Acidic side chains and oily ones sit close together at this site on a Kingella protein, the cyanophage baseplate Pam3 plug gp18 domain-containing protein. An antibody Fv approaching it faced two kinds of chemistry at once: nonpolar groups favor burial, while charges pay a price for leaving water.

Target: MLALTLADANDFVIEAELDGAEYALHFAWNDENSYWALGLENADGVMQFEGLRICPNVDILAGLRYLDVPQGVLFCDGEPDRMAFVDERAQMIYAGADDVFV

Starting Fv: VH: EVQLVESGGGVVQPGRSLRLSCAASGFTFSDAYMHWVRQAPGKGLEWVAVIKLDGSPKYYADSVKGRFTISRDNSKSTLYLQMNNLRAEDTAVYYCARVEFSLDESTGYISWFLRYWGQGTLVTVSS VL: QSVLTQPPSVSAAPGQKVTISCSGSSSNIEDFRVSWYQQLPGTAPKLLIYDNSKRPSGIPDRFSGSKSGTSATLGITGLQTGDEADYYCGTRGADYISWVFGGGTKLTVL

In silico complex, binder last:
């Protein structure tokens, strides 16, 4: 499993190697409705999805695996308010395809 | 076979320190959230602390915050609890526990539970 | 005071059925999955039920769990003398960080 390193900004992009492939993850804070929006680019820089609300304790990629996205489980551990990633009250976690879930 | 073995308990005077260890085997230790849970004699279970995958972040119950430090050495597959300024109310059996994740594929919900527990180590704080 | 409320004790004869309740709130039982732990005398806790109702491998089907609203229930049928233990419910805390346990229920098989 991998904890993603996030930035202290309202809008940022991180690059992550997930299951041996490179992805770009876009994080944008929605001030009006108070949530983080997620977008993902594949290795070719092609946006696979965007504007997805990050909710705690869910498989974010559920129903999206028909796209060119990682095949493991991406989830938010903790409540993702604006400062939660900076304050380490929440983390974005990736469990690879070979990681074991019950 | 998953195994968790606590050690380092004993009898100490108030204000003193102890360091507990939990030796882990049978799983990839670096992939596990690890918890300490304690049980005072004749009482229920009380959560003490958690350490997540990279050794940070670390979190503590209010009753131990500022006195206890959870840590891990992934190269030795060992979890630690440094307990400073011990009080009589810290008298308990201390368990280490490993979190396991569950994915409900029908809803996408991810949950946590304490799947594996050590046998515990007794800490007695008395004058 | 425990955030999750359990009866302090329950008892029944061998072969009978008991239920053990766990009462909480929207910030724990309603929002989070419930797990149950069995603690035999002088031993460590052992996972009995996870995800409200699922049994890990090795737990017999006479143990069952359910959840409705802010309450969870552990059911035990076909009671055996070896089932005498303390039983704890547990959930994640509202902070998504801590762990919350009930006060425990002592089961006596008479």
């Amino acid at each position: 499993m991998l904890a993603l390193t996030l930035a202290d900004a309202n809008d940022f992009v991180i690059e992550a190697e997930l299951d041996g492939a490179e992805y770009a993850l876009h994080f944008a804070w929605n001030d009006e409705n108070s949530y983080w929006a997620l977008g993902l680019e594949n290795a070719d820089g092609v946006m696979q999805f965007e504007g997805l609300r990050i909710c705690p304790n869910v498989d974010i990629l559920a129903g999206l695996r028909y796209l060119d996205v990682p095949q493991g489980v991406l989830f938010c551990d903790g409540e993702p308010d604006r400062m939660a990633f900076v304050d380490e009250r929440a983390q974005m976690i990736y469990a690879g395809a070979d990681d074991v879930f019950v | 076979e998953v195994q968790l073995v606590e050690s380092g308990g004993g009898v100490v005077q108030p204000g003193r320190s102890l360091r507990l260890s939990c030796a882990a085997s049978g799983f990839t230790f670096s992939d596990a959230y690890m918890h300490w849970v304690r049980q005072a004699p004749g009482k229920g279970l009380e959560w003490v602390a958690v350490i997540k995958l990279d050794g940070s972040p670390k979190y503590y119950a209010d009753s131990v915050k500022g006195r206890f430090t959870i840590s891990r050495d992934n190269s030795k597959s060992t979890l630690y609890l440094q307990m400073n300024n011990l009080r009589a109310e810290d008298t308990a059996v201390y368990y280490c526990a490993r979190v396991e994740f569950s994915l409900d594929e029908s809803t996408g919900y991810i949950s946590w539970f304490l799947r594996y527990w050590g046998q515990g180590t007794l800490v007695t704080v008395s004058s | 005071q425990s955030v999750l409320t359990q009866p302090p004790s329950v008892s029944a004869a061998p072969g009978q059925k008991v239920t053990i309740s766990c009462s909480g709130s929207s910030s724990n039982i309603e929002d989070f999955r419930v797990s149950w732990y069995q603690q035999l005398p002088g031993t460590a806790p052992k996972l009995l039920i996870y995800d409200n109702s699922k049994r890990p491998s090795g737990i017999p089907d006479r143990f069952s769990g359910s959840k409705s609203g802010t309450s969870a229930t552990l059911g035990i049928t076909g009671l055996q003398t070896g089932d005498e233990a303390d039983y704890y419910c547990g959930t994640r805390g509202a902070d998504y960080i801590s762990w919350v346990f009930g006060g425990g229920t002592k089961l006596t098989v008479l």

Nothing was measured in a lab; the structures were predicted, and each effect was judged from the modelled interface. Numbering runs sequentially along each chain, and every round began from the best design so far.

Round 1 combined heavy Y33F + heavy W112F + light Y96G, and computed binding fell sharply. In CDR-H1, losing the heavy Y33 hydroxyl removed a hydrogen bond to target D77. In CDR-L3, glycine gave up the tyrosine's packing against target P56, N57, G78 and E79. Heavy F112, in CDR-H3, kept the tryptophan's partners. No single substitution could be blamed.

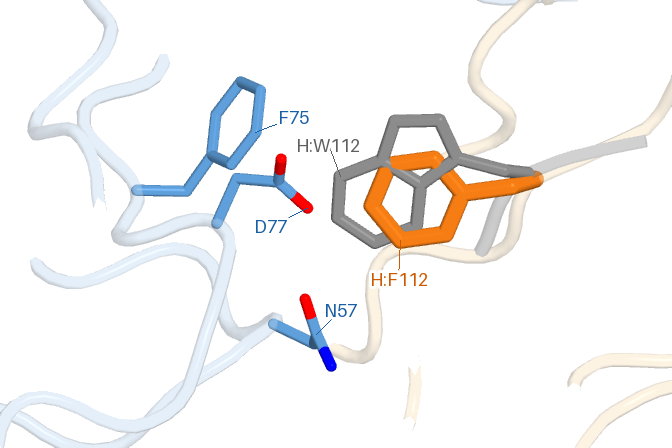
Heavy W112F beside target N57, F75 and D77, with the old side chain gray, the new one orange and target residues blue. Here and below, any dashes link polar atoms that lie close in one sampled model; some don't hold up in repeat predictions, and the text doesn't count them.

Round 2 tried heavy D31V + heavy I110D + light F32S, which ranked far lower. Heavy D31 in CDR-H1 had hydrogen-bonded to the target M1 backbone, heavy I110 in CDR-H3 had nestled against target N57, V58, F75 and F101, and light F32 in CDR-L1 had no stable contact. A charge among the isoleucine's largely oily neighbors was plausibly costly, but the variant could not be placed reliably enough to tell.

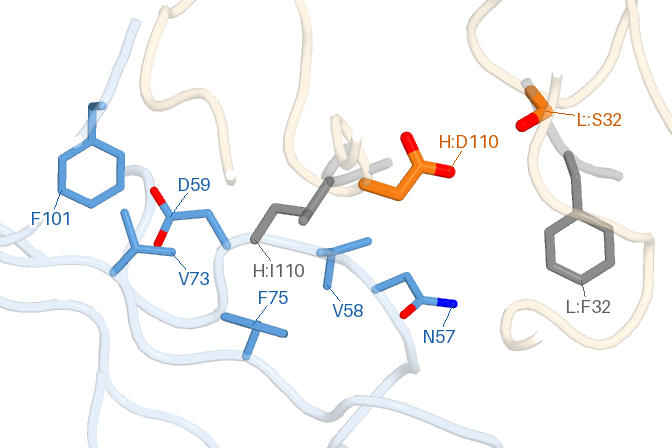
Heavy I110D + light F32S, with target N57, V58, D59, V73, F75 and F101.

In round 3, heavy P57K in CDR-H2 was expected to hurt. Proline had rested against target E88 and Q91. Lysine made a salt bridge to target E88, but the bridge from heavy K52 to target D77 disappeared, as did heavy D31's hydrogen bond. The rigid proline may have helped position the loop.

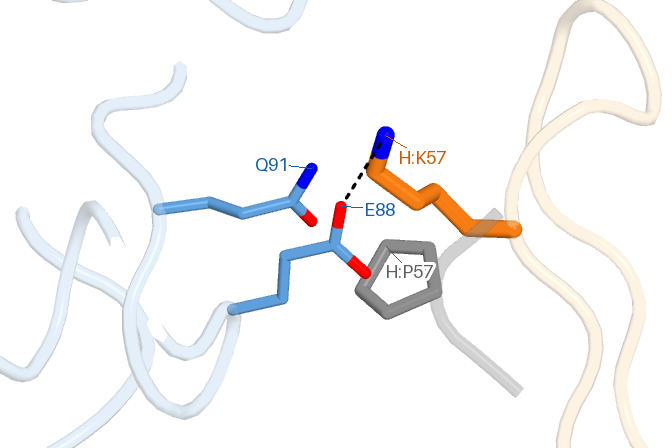
Heavy P57K with target E88 and Q91.

Round 4 paired heavy K52Y + light Y50G, and computed binding went far down. The new CDR-H2 tyrosine lay against target Q91 at the expense of the salt bridge to target D77, which also lost its contacts with heavy Y33. Glycine in the light framework no longer reached target V102. Either loss could have mattered.

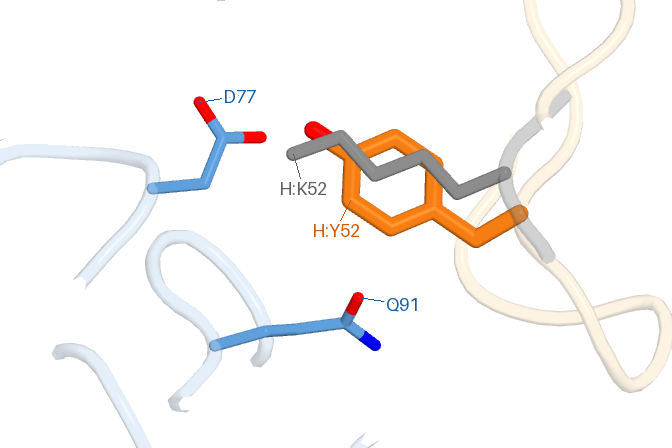
Heavy K52Y with target D77 and Q91.

Round 5 brought heavy E105Y + light D31K, which ranked higher and replaced the start as the best design so far. Neither position, in CDR-H3 and CDR-L1 respectively, touched the target consistently before or after. Elsewhere, target V102 gained packing from heavy S102 and a backbone hydrogen bond with heavy L103. Shedding negative charge may have suited this acidic target, though that remained an inference.

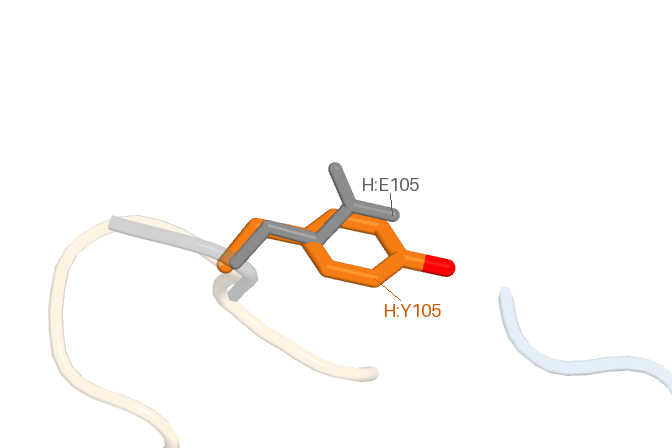
Heavy E105Y, with no target residue near enough to draw.

Round 6 changed CDR-H3 with heavy E100Q + S102A + S106D. Computed binding went up, and all three were kept. Heavy Q100 retained the packing against target V102 and added a hydrogen bond to the target V100 backbone; unlike a carboxylate, an amide can donate one. Heavy A102 only grazed target V102, where serine had packed, and heavy position 106 stayed out of steady contact. The new bond was a plausible cause, but was never tested alone.

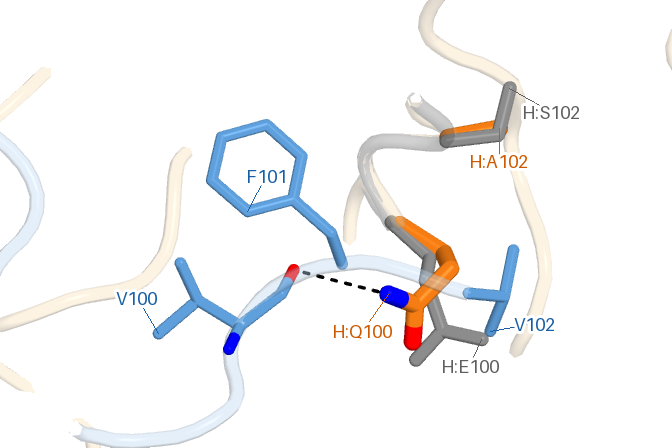
Heavy E100Q + S102A with target V100, F101 and V102.

Round 7 tested light Y96T, which left the ranking about level, so tyrosine stayed. Its ring had covered target P56, G78 and E79, and it had hydrogen-bonded to the last of these, whereas threonine made only glancing contact. New interactions, including a salt bridge from light K31 to target E79, may have compensated.

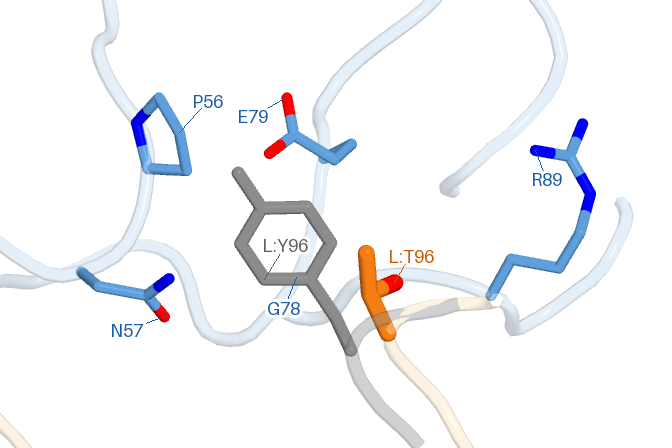
Light Y96T with target P56, N57, G78, E79 and R89.

In round 8, heavy L53D + F101R + Y109H was expected to hurt badly. Heavy D53 in CDR-H2 nearly let go of target M1, and heavy H109 in CDR-H3 only brushed target N57. In that same loop, heavy R101 preserved the backbone bond to target V102 but lost the phenylalanine's contact with target F75. Putting charges against nonpolar surface probably contributed.

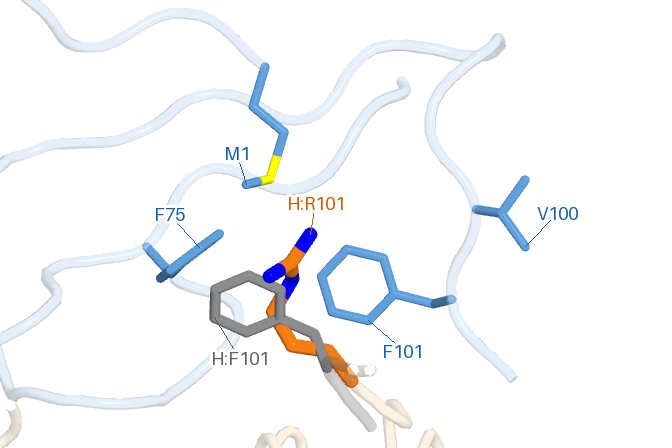
Heavy F101R with target M1, F75, V100 and F101.

Round 9 made the single substitution heavy W112Q, which ranked higher and was carried forward. By this stage the tryptophan only skimmed target D77. Glutamine hydrogen-bonded to it, although the salt bridge from light R92 to that aspartate was lost. A smaller, flexible donor seemed to suit the carboxylate better than a loosely engaged ring.

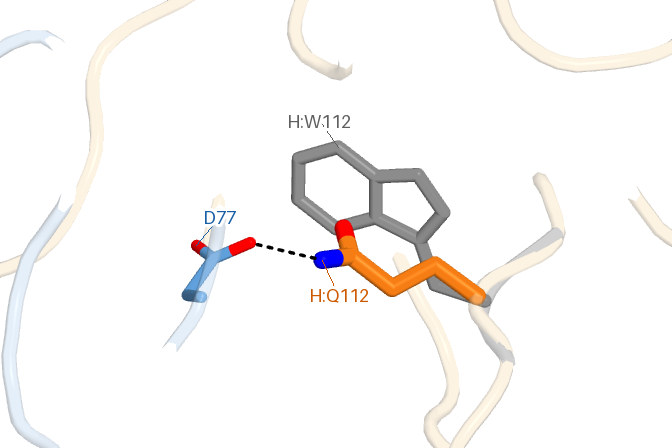
Heavy W112Q with target D77.

Round 10, heavy G108S + Y109E in CDR-H3, made little difference to computed binding and was not kept. Serine maintained glycine's backbone hydrogen bond with target D59, while glutamate gave up most of the tyrosine's packing against target N57. That packing appeared dispensable.

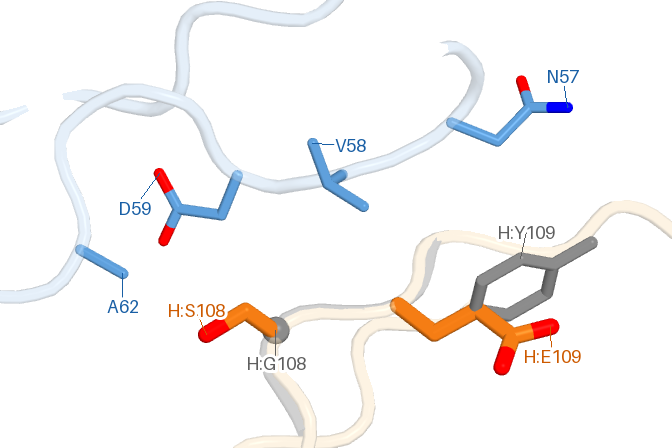
Heavy G108S + Y109E with target N57, V58, D59 and A62.

With heavy F101D + G108S + Y109R, round 11 ranked much lower. Heavy D101 kept its backbone bond but lost target F75, and several CDR-H2 contacts with target Q91 vanished. Heavy S108 still bonded to target D59, and heavy R109 scarcely reached target N57. Since serine and a loosened neighbor had just been tolerated, the aspartate was the leading suspect, though the arginine could not be cleared.

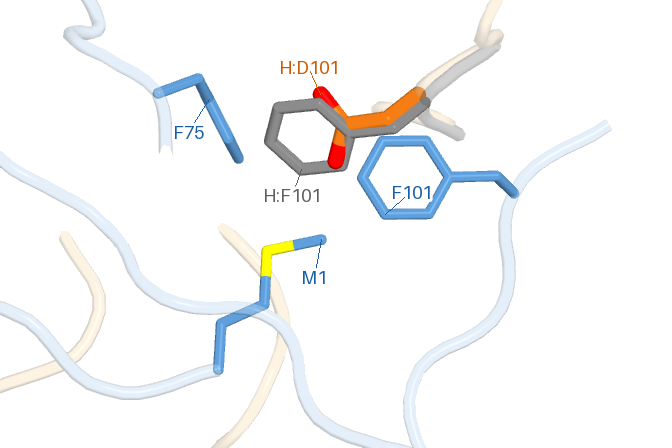
Heavy F101D with target M1, F75 and F101.

Round 12 introduced heavy Y109F + I110D, and computed binding dropped steeply. The ring at heavy 109 shifted from target N57 to V58. Heavy D110 held the backbone bond with target N57 but lost the isoleucine's packing against target V58, D59 and F75. Both designs carrying this aspartate fared poorly, suggesting a need for nonpolar bulk, although neither isolated it.

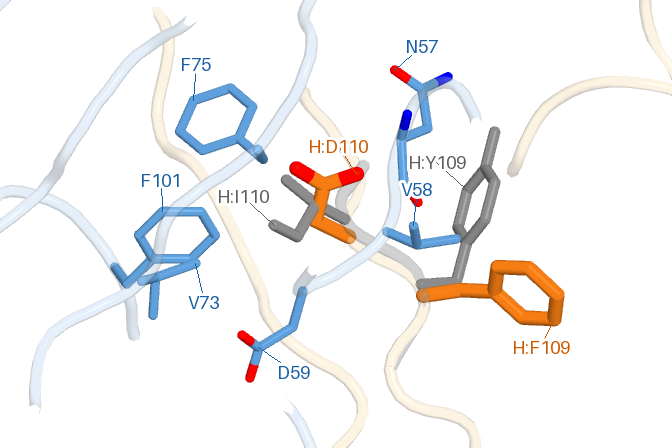
Heavy Y109F + I110D with target N57, V58, D59, V73, F75 and F101.

In round 13, heavy F101M + G108N ranked about the same and was set aside. Methionine reproduced the phenylalanine's contacts with target M1, F75 and F101. Asparagine kept the backbone bond to target D59 and reached target A62. Compared with the charged replacements, this suggested that heavy 101 needed hydrophobic character more than an aromatic ring.

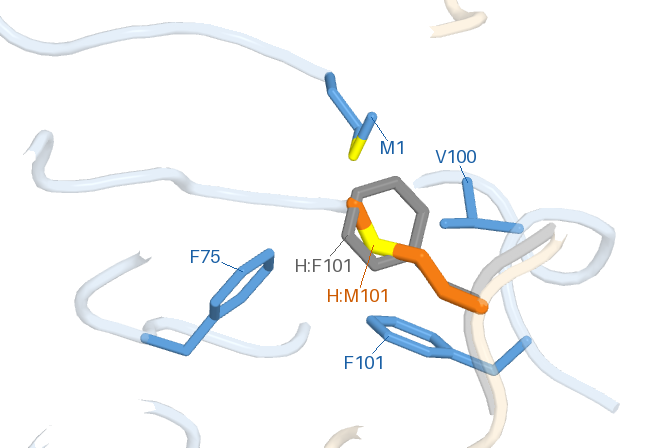
Heavy F101M with target M1, F75, V100 and F101.

Round 14 tried heavy G108M, which was expected neither to help nor to hurt, so glycine remained. The backbone bond to target D59 survived, methionine added packing against target A62, and heavy Y59 lost a hydrogen bond to target Q91. Heavy 108 seemed to work mainly through its backbone.

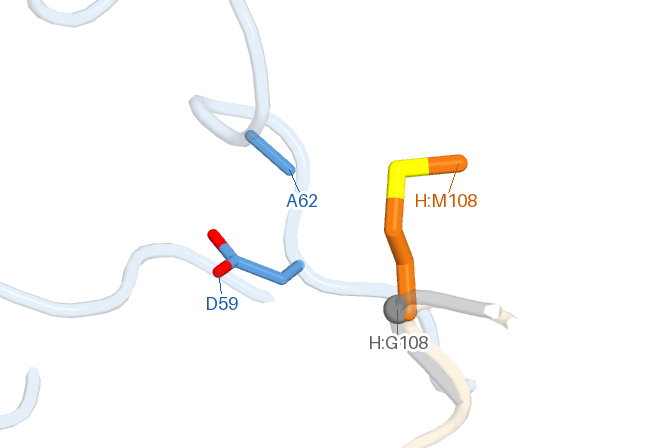
Heavy G108M with target D59 and A62.

Round 15 combined heavy P57R + light I97N. Computed binding held roughly steady, and neither was adopted. Arginine retained proline's packing against target E88 and Q91 and bonded to the target A90 backbone, while heavy K52 and Y59 lost hydrogen bonds to target Q91. Light 97, in CDR-L3, only grazed target R89 either way. Proline was therefore replaceable in this setting, perhaps because the heavy K52 salt bridge survived, unlike in round 3.

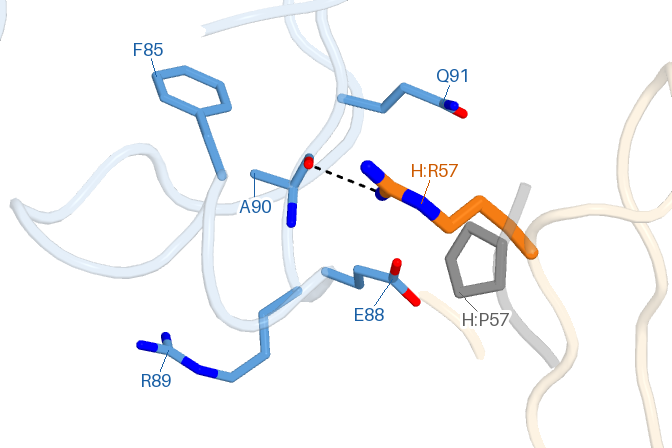
Heavy P57R with target F85, E88, R89, A90 and Q91.

The best design overall came from round 9 and carried heavy E100Q + S102A + E105Y + S106D + W112Q along with light D31K. It ranked far above the start, with a confidently predicted interface.

Final Fv: VH: EVQLVESGGGVVQPGRSLRLSCAASGFTFSDAYMHWVRQAPGKGLEWVAVIKLDGSPKYYADSVKGRFTISRDNSKSTLYLQMNNLRAEDTAVYYCARVQFALDYDTGYISQFLRYWGQGTLVTVSS VL: QSVLTQPPSVSAAPGQKVTISCSGSSSNIEKFRVSWYQQLPGTAPKLLIYDNSKRPSGIPDRFSGSKSGTSATLGITGLQTGDEADYYCGTRGADYISWVFGGGTKLTVL

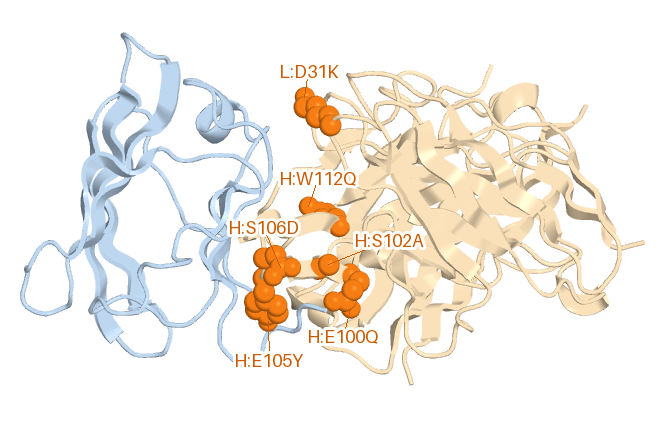
The final complex, with the target pale blue, the binder pale orange and side chains that differ from the start as orange spheres.

For this target, the predictions favored hydrophobic side chains at heavy 101 and 110, lying against target F75 and F101. Phenylalanine or methionine served at the first, and isoleucine at the second. Around them, CDR-H3 made backbone hydrogen bonds with target N57, D59 and V102. Target D77 was best served by polar partners: heavy Y33, K52 and Q112. The favored design also had an amide at heavy 100 and less negative charge overall, though those arrived in combined substitutions.

Heavy 108 and 109 and light 96 tolerated some replacements without any predicted gain. The changes to avoid, judging largely from combinations, were charges at heavy 101 or 110 and substitutions that separated target D77 from heavy Y33 or K52.